Target, a bacterial fluoroacetyl-CoA-specific thioesterase-like domain-containing protein: MDTLKVGMTHSEEWEVTENLCTTRGDYKVFSTPSMTRFVEMASQSLAAPYLKPGQGQVGVSVNIRHLAPTPIGKKVRADVELTGIDRRRLTFKVKVFDDVEQVGEAEHDRFVIDVDKYIERLRKKIGPPQPGNQRPS

Starting nanobody (VHH): QLQLVESGGGLVQAGGSMRLSCAASGFIGIYAMGWHRQAPGKQRELVAKIVNGVTEYDDSVKGRFTISRDNTKNTVYLQMNSLKVEDTAVYYCAALLPVGITNKTYWGQGTQVTVSS

Predicted complex (target, then binder):
Amino acid sequence: MDTLKVGMTHSEEWEVTENLCTTRGDYKVFSTPSMTRFVEMASQSLAAPYLKPGQGQVGVSVNIRHLAPTPIGKKVRADVELTGIDRRRLTFKVKVFDDVEQVGEAEHDRFVIDVDKYIERLRKKIGPPQPGNQRPS
Amino acid sequence: QLQLVESGGGLVQAGGSMRLSCAASGFIGIYAMGWHRQAPGKQRELVAKIVNGVTEYDDSVKGRFTISRDNTKNTVYLQMNSLKVEDTAVYYCAALLPVGITNKTYWGQGTQVTVSS
Repeated sequence: MDTLKVGMTHSEEWEVTENLCTTRGDYKVFSTPSMTRFVEMASQSLAAPYLKPGQGQVGVSVNIRHLAPTPIGKKVRADVELTGIDRRRLTFKVKVFDDVEQVGEAEHDRFVIDVDKYIERLRKKIGPPQPGNQRPS
Repeated sequence: QLQLVESGGGLVQAGGSMRLSCAASGFIGIYAMGWHRQAPGKQRELVAKIVNGVTEYDDSVKGRFTISRDNTKNTVYLQMNSLKVEDTAVYYCAALLPVGITNKTYWGQGTQVTVSS
């Protein structure tokens, strides 16, 4: 993160395809879970170029408000700002627009990790299997 | 389906020009696109890239090559002017995006550029 600084911005645009939609009567619209994913991925994309070899990032929290619907086939734009850096925690403010209006807003935290250490912590949680007693798949 | 499709390669005389194109389809979250090249018996090396609108060039091509990107189509271009025999290589399109907890580079199949004297 040698060049990552508070105030940096990124914009990202998606087309609202069917797999991103939920049904509202006879219409298909951009879903809140999809907007959440969009916010997370756009924020990740802002930070991504500044990670050092061996680093990764993970989501910590998303606080999102879905303010208006966007129909299938239209485009959405996420405008991301890095608003905080606290050691390895990154805080983003995101606004989401379609071609008519602001349709969402979010605050999102991510954490910069060392990939090897993260995987090692995960392995410790899984623990060794015990003879004759395996978790169901 | 994730695809990077290069076009525009071929044979050109030294001093000539050529334009490469690469279209990325099925990708979400591309933060950078670029071009690398690999001459026979050599390692693949960066030629040019765009990261969030900021361009970077290898010193050997500065002033001769221009990279540009059309974000609405996820398409990157390489305009190559004043070509030299040493520019002969397979040129690969690259797309860089986050995948899982890390970053990943996806490569095209490559297009041959041959510069004859």

The site centers on a helical stretch of the target from M41 to Y50. Around it lie strand residues H10, E12 and W14, loop residue T17, and a largely hydrophobic patch of V58, I113, V115 and Y118 beside Q57. Numbering is sequential along each chain and follows no antibody scheme. Every structure and binding effect here is computed, not measured.

Each mutant is compared with the template, the best design so far. The first template is the starting nanobody, which cannot be placed on the target with confidence.

## Mutant 1: I28R and H52N

Q: What happens with I28R in CDR1 and N52H in CDR2?

A: The pair is predicted to improve binding greatly, and this mutant becomes the template. The nanobody now has a defined pose, with R28 lying against target W14 and L20 and hydrogen bonding to T17. Binder H52 touches target H10, P49 and Y50, and hydrogen bonds to H10 and the backbone of S45 and L46. Both side chains combine packing surface with polar groups, which probably suits this mixed surface, though their shares of the gain cannot be separated.

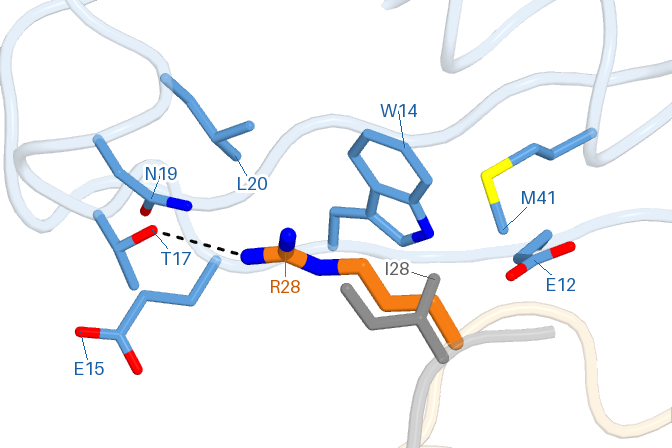
I28R near target W14, T17 and L20, with the old side chain gray, the new one orange and target residues blue. Dashes in these pictures mark polar contacts in a single prediction; the discussion ignores those that don't recur across predictions.

## Mutant 2: G29Y and I101R

Q: How do G29Y in CDR1 and I101R in CDR3 fare?

A: They are predicted to impair binding severely, leaving no reliable pose. In the template, the backbone of G29 hydrogen bonds to target E12 and S45, while binder I101 rests on target V58, V115 and Y118. Tyrosine may crowd the first spot, and arginine may bring an unwelcome charge to the second.

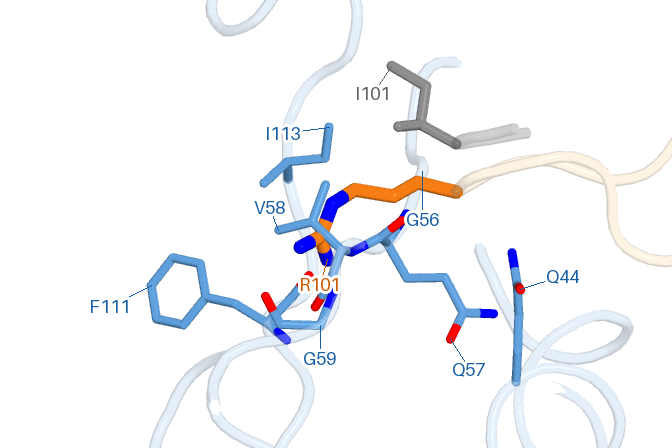
I101R laid onto the template's pose, near target Q57, V58 and I113.

## Mutant 3: G29Y and N103R

Q: What if G29Y is paired with N103R in CDR3?

A: This combination is also predicted to be very harmful, and its placement is uncertain. Template N103 hydrogen bonds to the backbone of target A48, a contact that arginine may be too long to make in the same way. G29Y is a recurring suspect, but it is never tested alone.

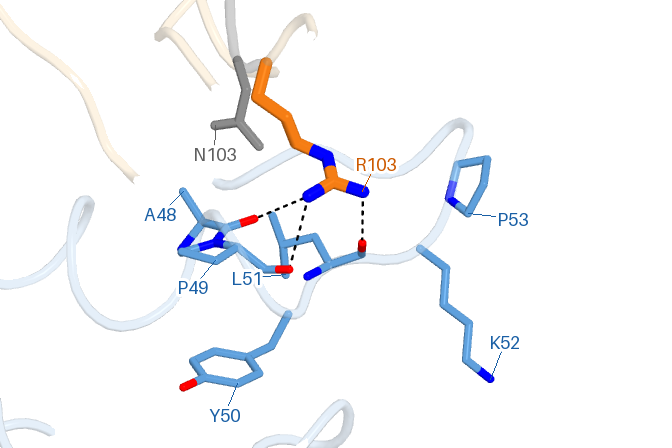
N103R beside target A48, P49, Y50 and L51.

## Mutant 4: G29L and I101F

Q: What do the hydrophobic mutations G29L and I101F do?

A: They are predicted to diminish binding sharply. Binder L29 only grazes target S45, without glycine's backbone hydrogen bonds. The pose shifts, and despite some new contacts, binder R28 loses target W14 and T17. Binder F101 keeps its backbone bond to target Q57 and extends to I113 and I119, so position 29 looks the likelier problem.

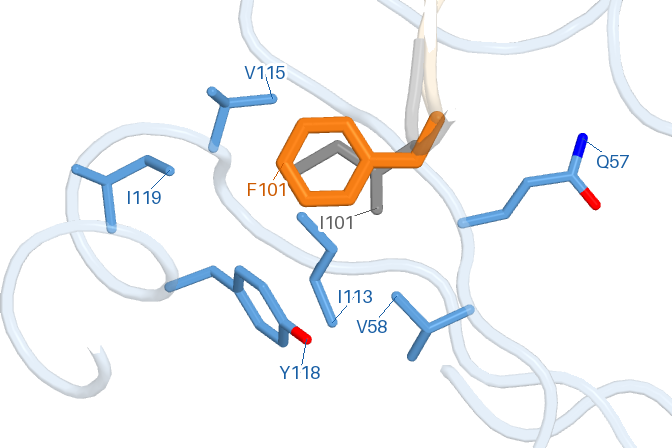
I101F among target V58, I113, V115, Y118 and I119.

## Mutant 5: R28K and G29T

Q: How does CDR1 respond to R28K with G29T?

A: A large loss of binding is predicted. Neither new residue holds a steady contact, and in the shifted pose binder I101 leaves target V58. A new salt bridge from binder K49 to target D2 does not compensate. Lysine preserves the charge at 28, but charge is apparently not enough to hold this altered loop in place.

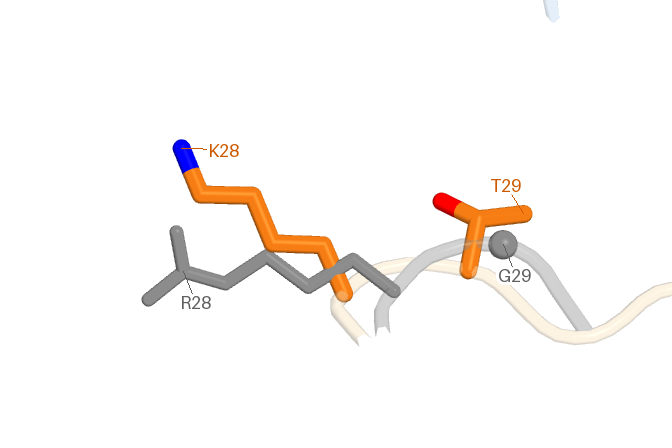
R28K and G29T, with the template laid onto the mutant's pose and no target residue close enough to draw.

## Mutant 6: R28S and N103Y

Q: What comes of R28S together with N103Y?

A: The two are predicted to impair binding heavily, and no dependable pose emerges. Serine is probably too short to span target W14, T17 and L20 as arginine does, and tyrosine may fit poorly beside target A48.

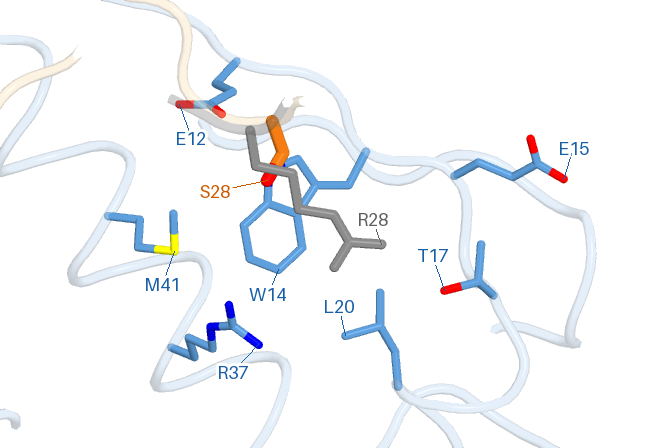
R28S laid onto the template's pose, near target W14, T17 and L20.

## Mutant 7: Y31A and P98V

Q: What is the effect of Y31A in CDR1 and P98V in CDR3?

A: They are predicted to boost binding, and both join R28 and H52 in the new template. Binder A31 keeps tyrosine's contacts with target S45 and P49 but drops A48. Binder V98 keeps proline's contact with target Q44 but drops S45.

Elsewhere, target P49 gains binder L96 and loses binder H52, and the backbone bond from binder G100 to target Q44 disappears. These contacts do not readily explain the gain. A smaller residue at 31, or a freer backbone at 98, may let the loops settle more easily against the helix.

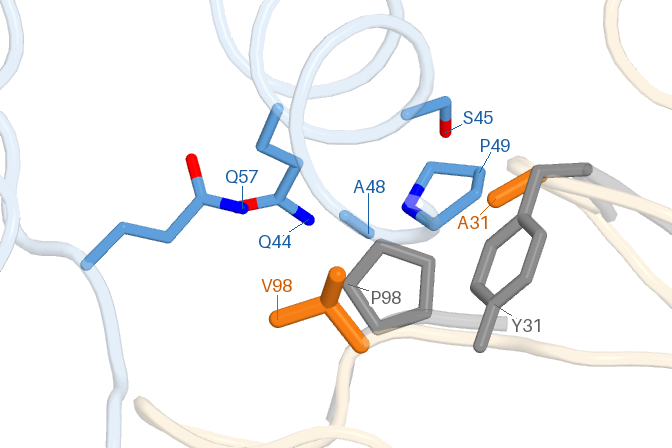
Y31A and P98V near target Q44, S45, A48 and P49.

## Mutant 8: R28F and N103R

Q: How does this template take R28F and N103R?

A: The mutations are predicted to be very harmful. Binder F28 merely brushes target E12, giving up W14, T17 and L20. Binder R103 hydrogen bonds to the target backbone at A48, P49 and L51, so arginine can fit here after all, and the damage more plausibly comes from position 28.

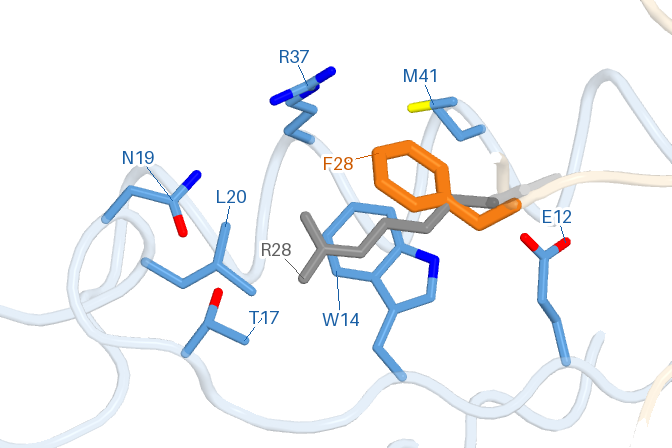
R28F with target E12, W14, T17 and L20.

## Mutant 9: R28I and H52N

Q: What if R28I and H52N restore the starting residues at these positions?

A: The reversal is predicted to diminish binding. Binder I28 packs against target W14 and M41, but its side chain cannot hydrogen bond to T17. Binder N52 keeps target H10 and adds a bond to the T9 backbone, yet loses S45, L46 and Y50. Retaining some contact at both positions may be why the drop is less severe than the others.

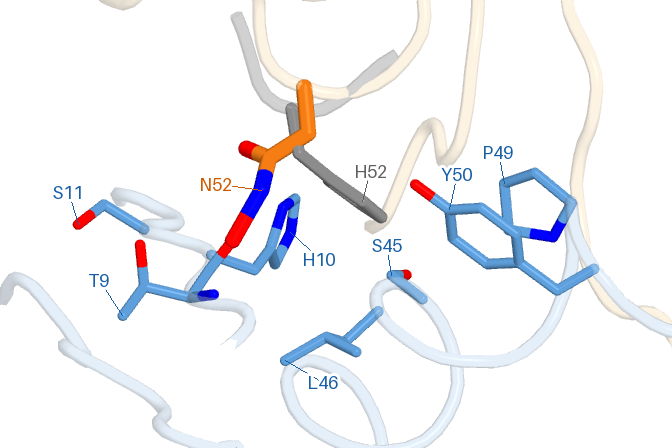
H52N near target T9, H10, S45, L46 and Y50.

## Mutant 10: L96I and V98L

Q: Do L96I and V98L, both in CDR3, make a difference?

A: They are predicted to impair binding greatly, and the nanobody can no longer be confidently placed. Template L96 sits on target P49, and template V98 on target Q44. Both replacements remain hydrophobic, which suggests that length or branching matters along this helix.

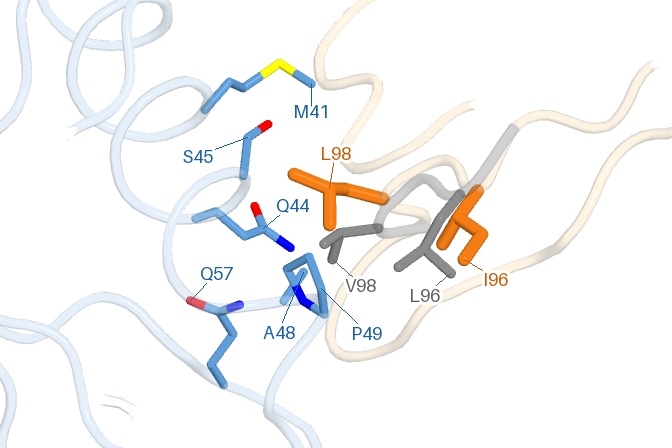
L96I and V98L beside target Q44, S45, A48 and P49.

## Mutant 11: E56D and V98I

Q: Where do E56D in CDR2 and V98I in CDR3 lead?

A: Binding is predicted to diminish steeply. Shortening binder E56 removes a close approach to the like-charged target D2, and binder I98 reaches beyond target Q44 to S45 and A48. Both look attractive locally, but binder R28 loses target W14, T17 and L20. Extra bulk at 98 may disturb how CDR1 sits.

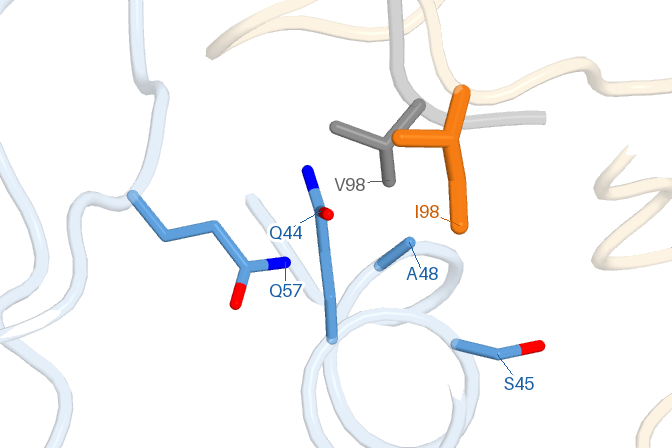
V98I near target Q44, S45 and A48.

## Mutant 12: R28I and I101P

Q: How does R28I fare alongside I101P?

A: This pairing is predicted to be highly harmful. Binder I28 again meets target W14 and M41. Binder P101 keeps the backbone bond to target Q57 and the contact with Y118, but no longer covers V58 or I113. The drop exceeds that of mutant 9, which shares R28I, suggesting that coverage of this patch matters.

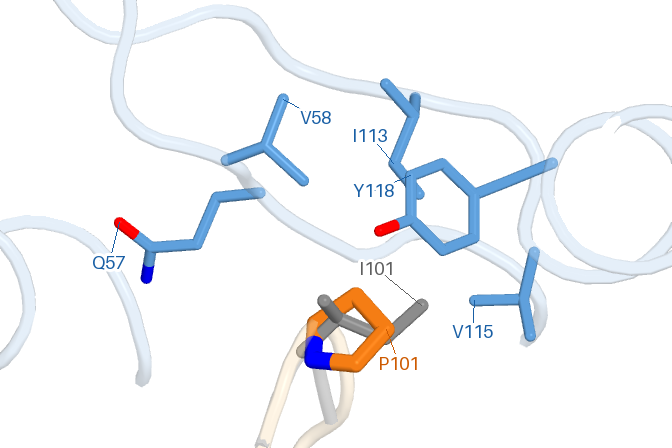
I101P with target Q57, V58, I113 and Y118.

## Mutant 13: H52F and I101F

Q: What do the phenylalanines of H52F and I101F bring?

A: They are predicted to impair binding severely, with no trustworthy pose. Phenylalanine's ring cannot form the hydrogen bonds that histidine offers near target H10, S45 and L46. Since F101 makes good contacts in mutant 4, H52F is the stronger suspect, though neither is isolated.

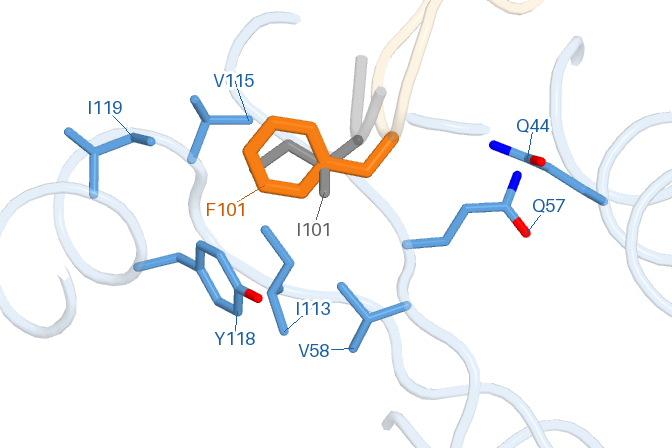
I101F near target Q57, V58, I113 and Y118.

## Mutant 14: A31I and V51Y

Q: What follows from A31I in CDR1 and V51Y in CDR2?

A: Together they are predicted to diminish binding greatly. Binder I31 adds target A48, while binder Y51 keeps target P49 and Y50 but loses M1. The pose moves, and binder R28 comes away from target W14, T17 and L20. The larger side chains may be forcing a different fit against the helix.

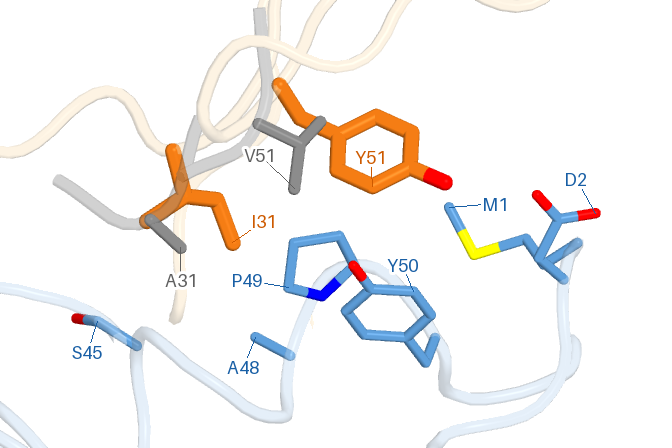
A31I and V51Y beside target M1, A48, P49 and Y50.

## Mutant 15: V51I and V98E

Q: What about replacing two valines, through V51I and V98E?

A: The change is predicted to be very harmful. Binder I51 stays on target P49 and Y50, but both it and binder V54 lose target M1. Binder E98 gains a hydrogen bond to target Q57, while binder I101 loses its own bond to Q57 and its packing against target V58. The glutamate may displace a more valuable interaction.

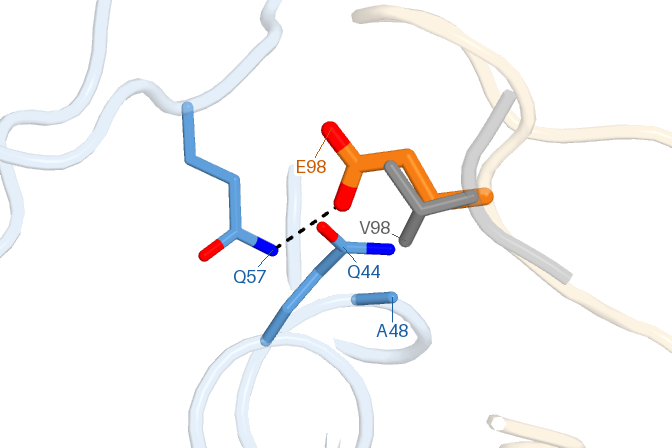
V98E with target Q44, A48 and Q57.

## Mutant 16: R28T and N103T

Q: How do R28T and N103T affect the template?

A: They are predicted to impair binding substantially. Binder T28 finds no lasting contact, and binder T103 touches target A48 without bonding to its backbone. Binder I101 also loses target I113. Threonine is polar, but probably lacks the reach needed at these positions.

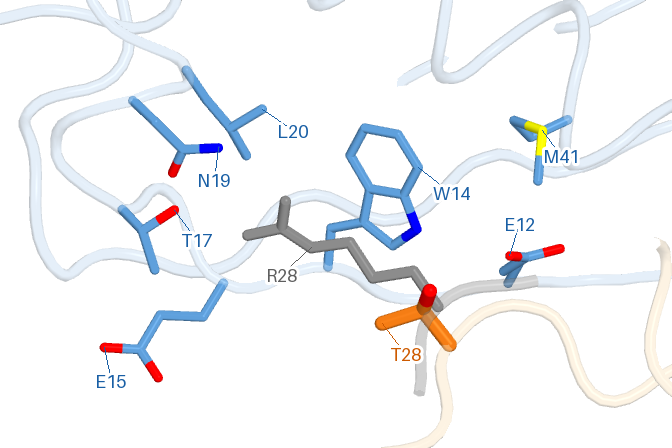
R28T near target W14, T17 and L20.

## What this target wants

The best design is mutant 7, which carries I28R, Y31A, N52H and P98V. It is predicted to bind far better than the start, with moderate confidence in the modelled interface.

Its sequence: QLQLVESGGGLVQAGGSMRLSCAASGFRGIAAMGWHRQAPGKQRELVAKIVHGVTEYDDSVKGRFTISRDNTKNTVYLQMNSLKVEDTAVYYCAALLVVGITNKTYWGQGTQVTVSS

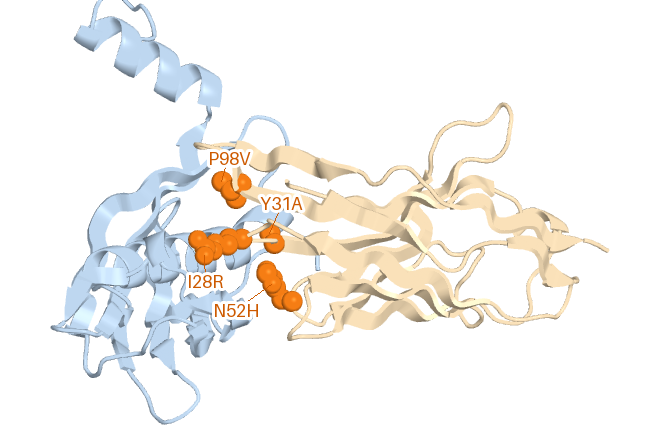
The whole final complex, with the target pale blue, the binder pale orange and side chains that differ from the start as orange spheres.

The predictions favor a binder that holds on around the central helix through positions 28, 52 and 101. Arginine at 28 has the length to pack against target W14 and L20 while bonding to T17. Histidine at 52 supplies a polar ring that links target H10 to the helix. Isoleucine at 101 covers target V58, I113 and Y118 while its backbone pairs with Q57.

Along the helix, the predictions prefer mostly compact binder residues: glycine at 29 for a close backbone approach, alanine at 31, valines at 51 and 98, leucine at 96, and asparagine at 103 to bond with the backbone of target A48. Because the mutations come in pairs, these individual preferences are inferences.

The predictions disfavor added bulk at 29, 31, 51 or 98, charge at 98 or 101, proline at 101, and replacement of R28 or H52. Above all, they argue against gaining a local contact at the cost of the hold at 28 or 101.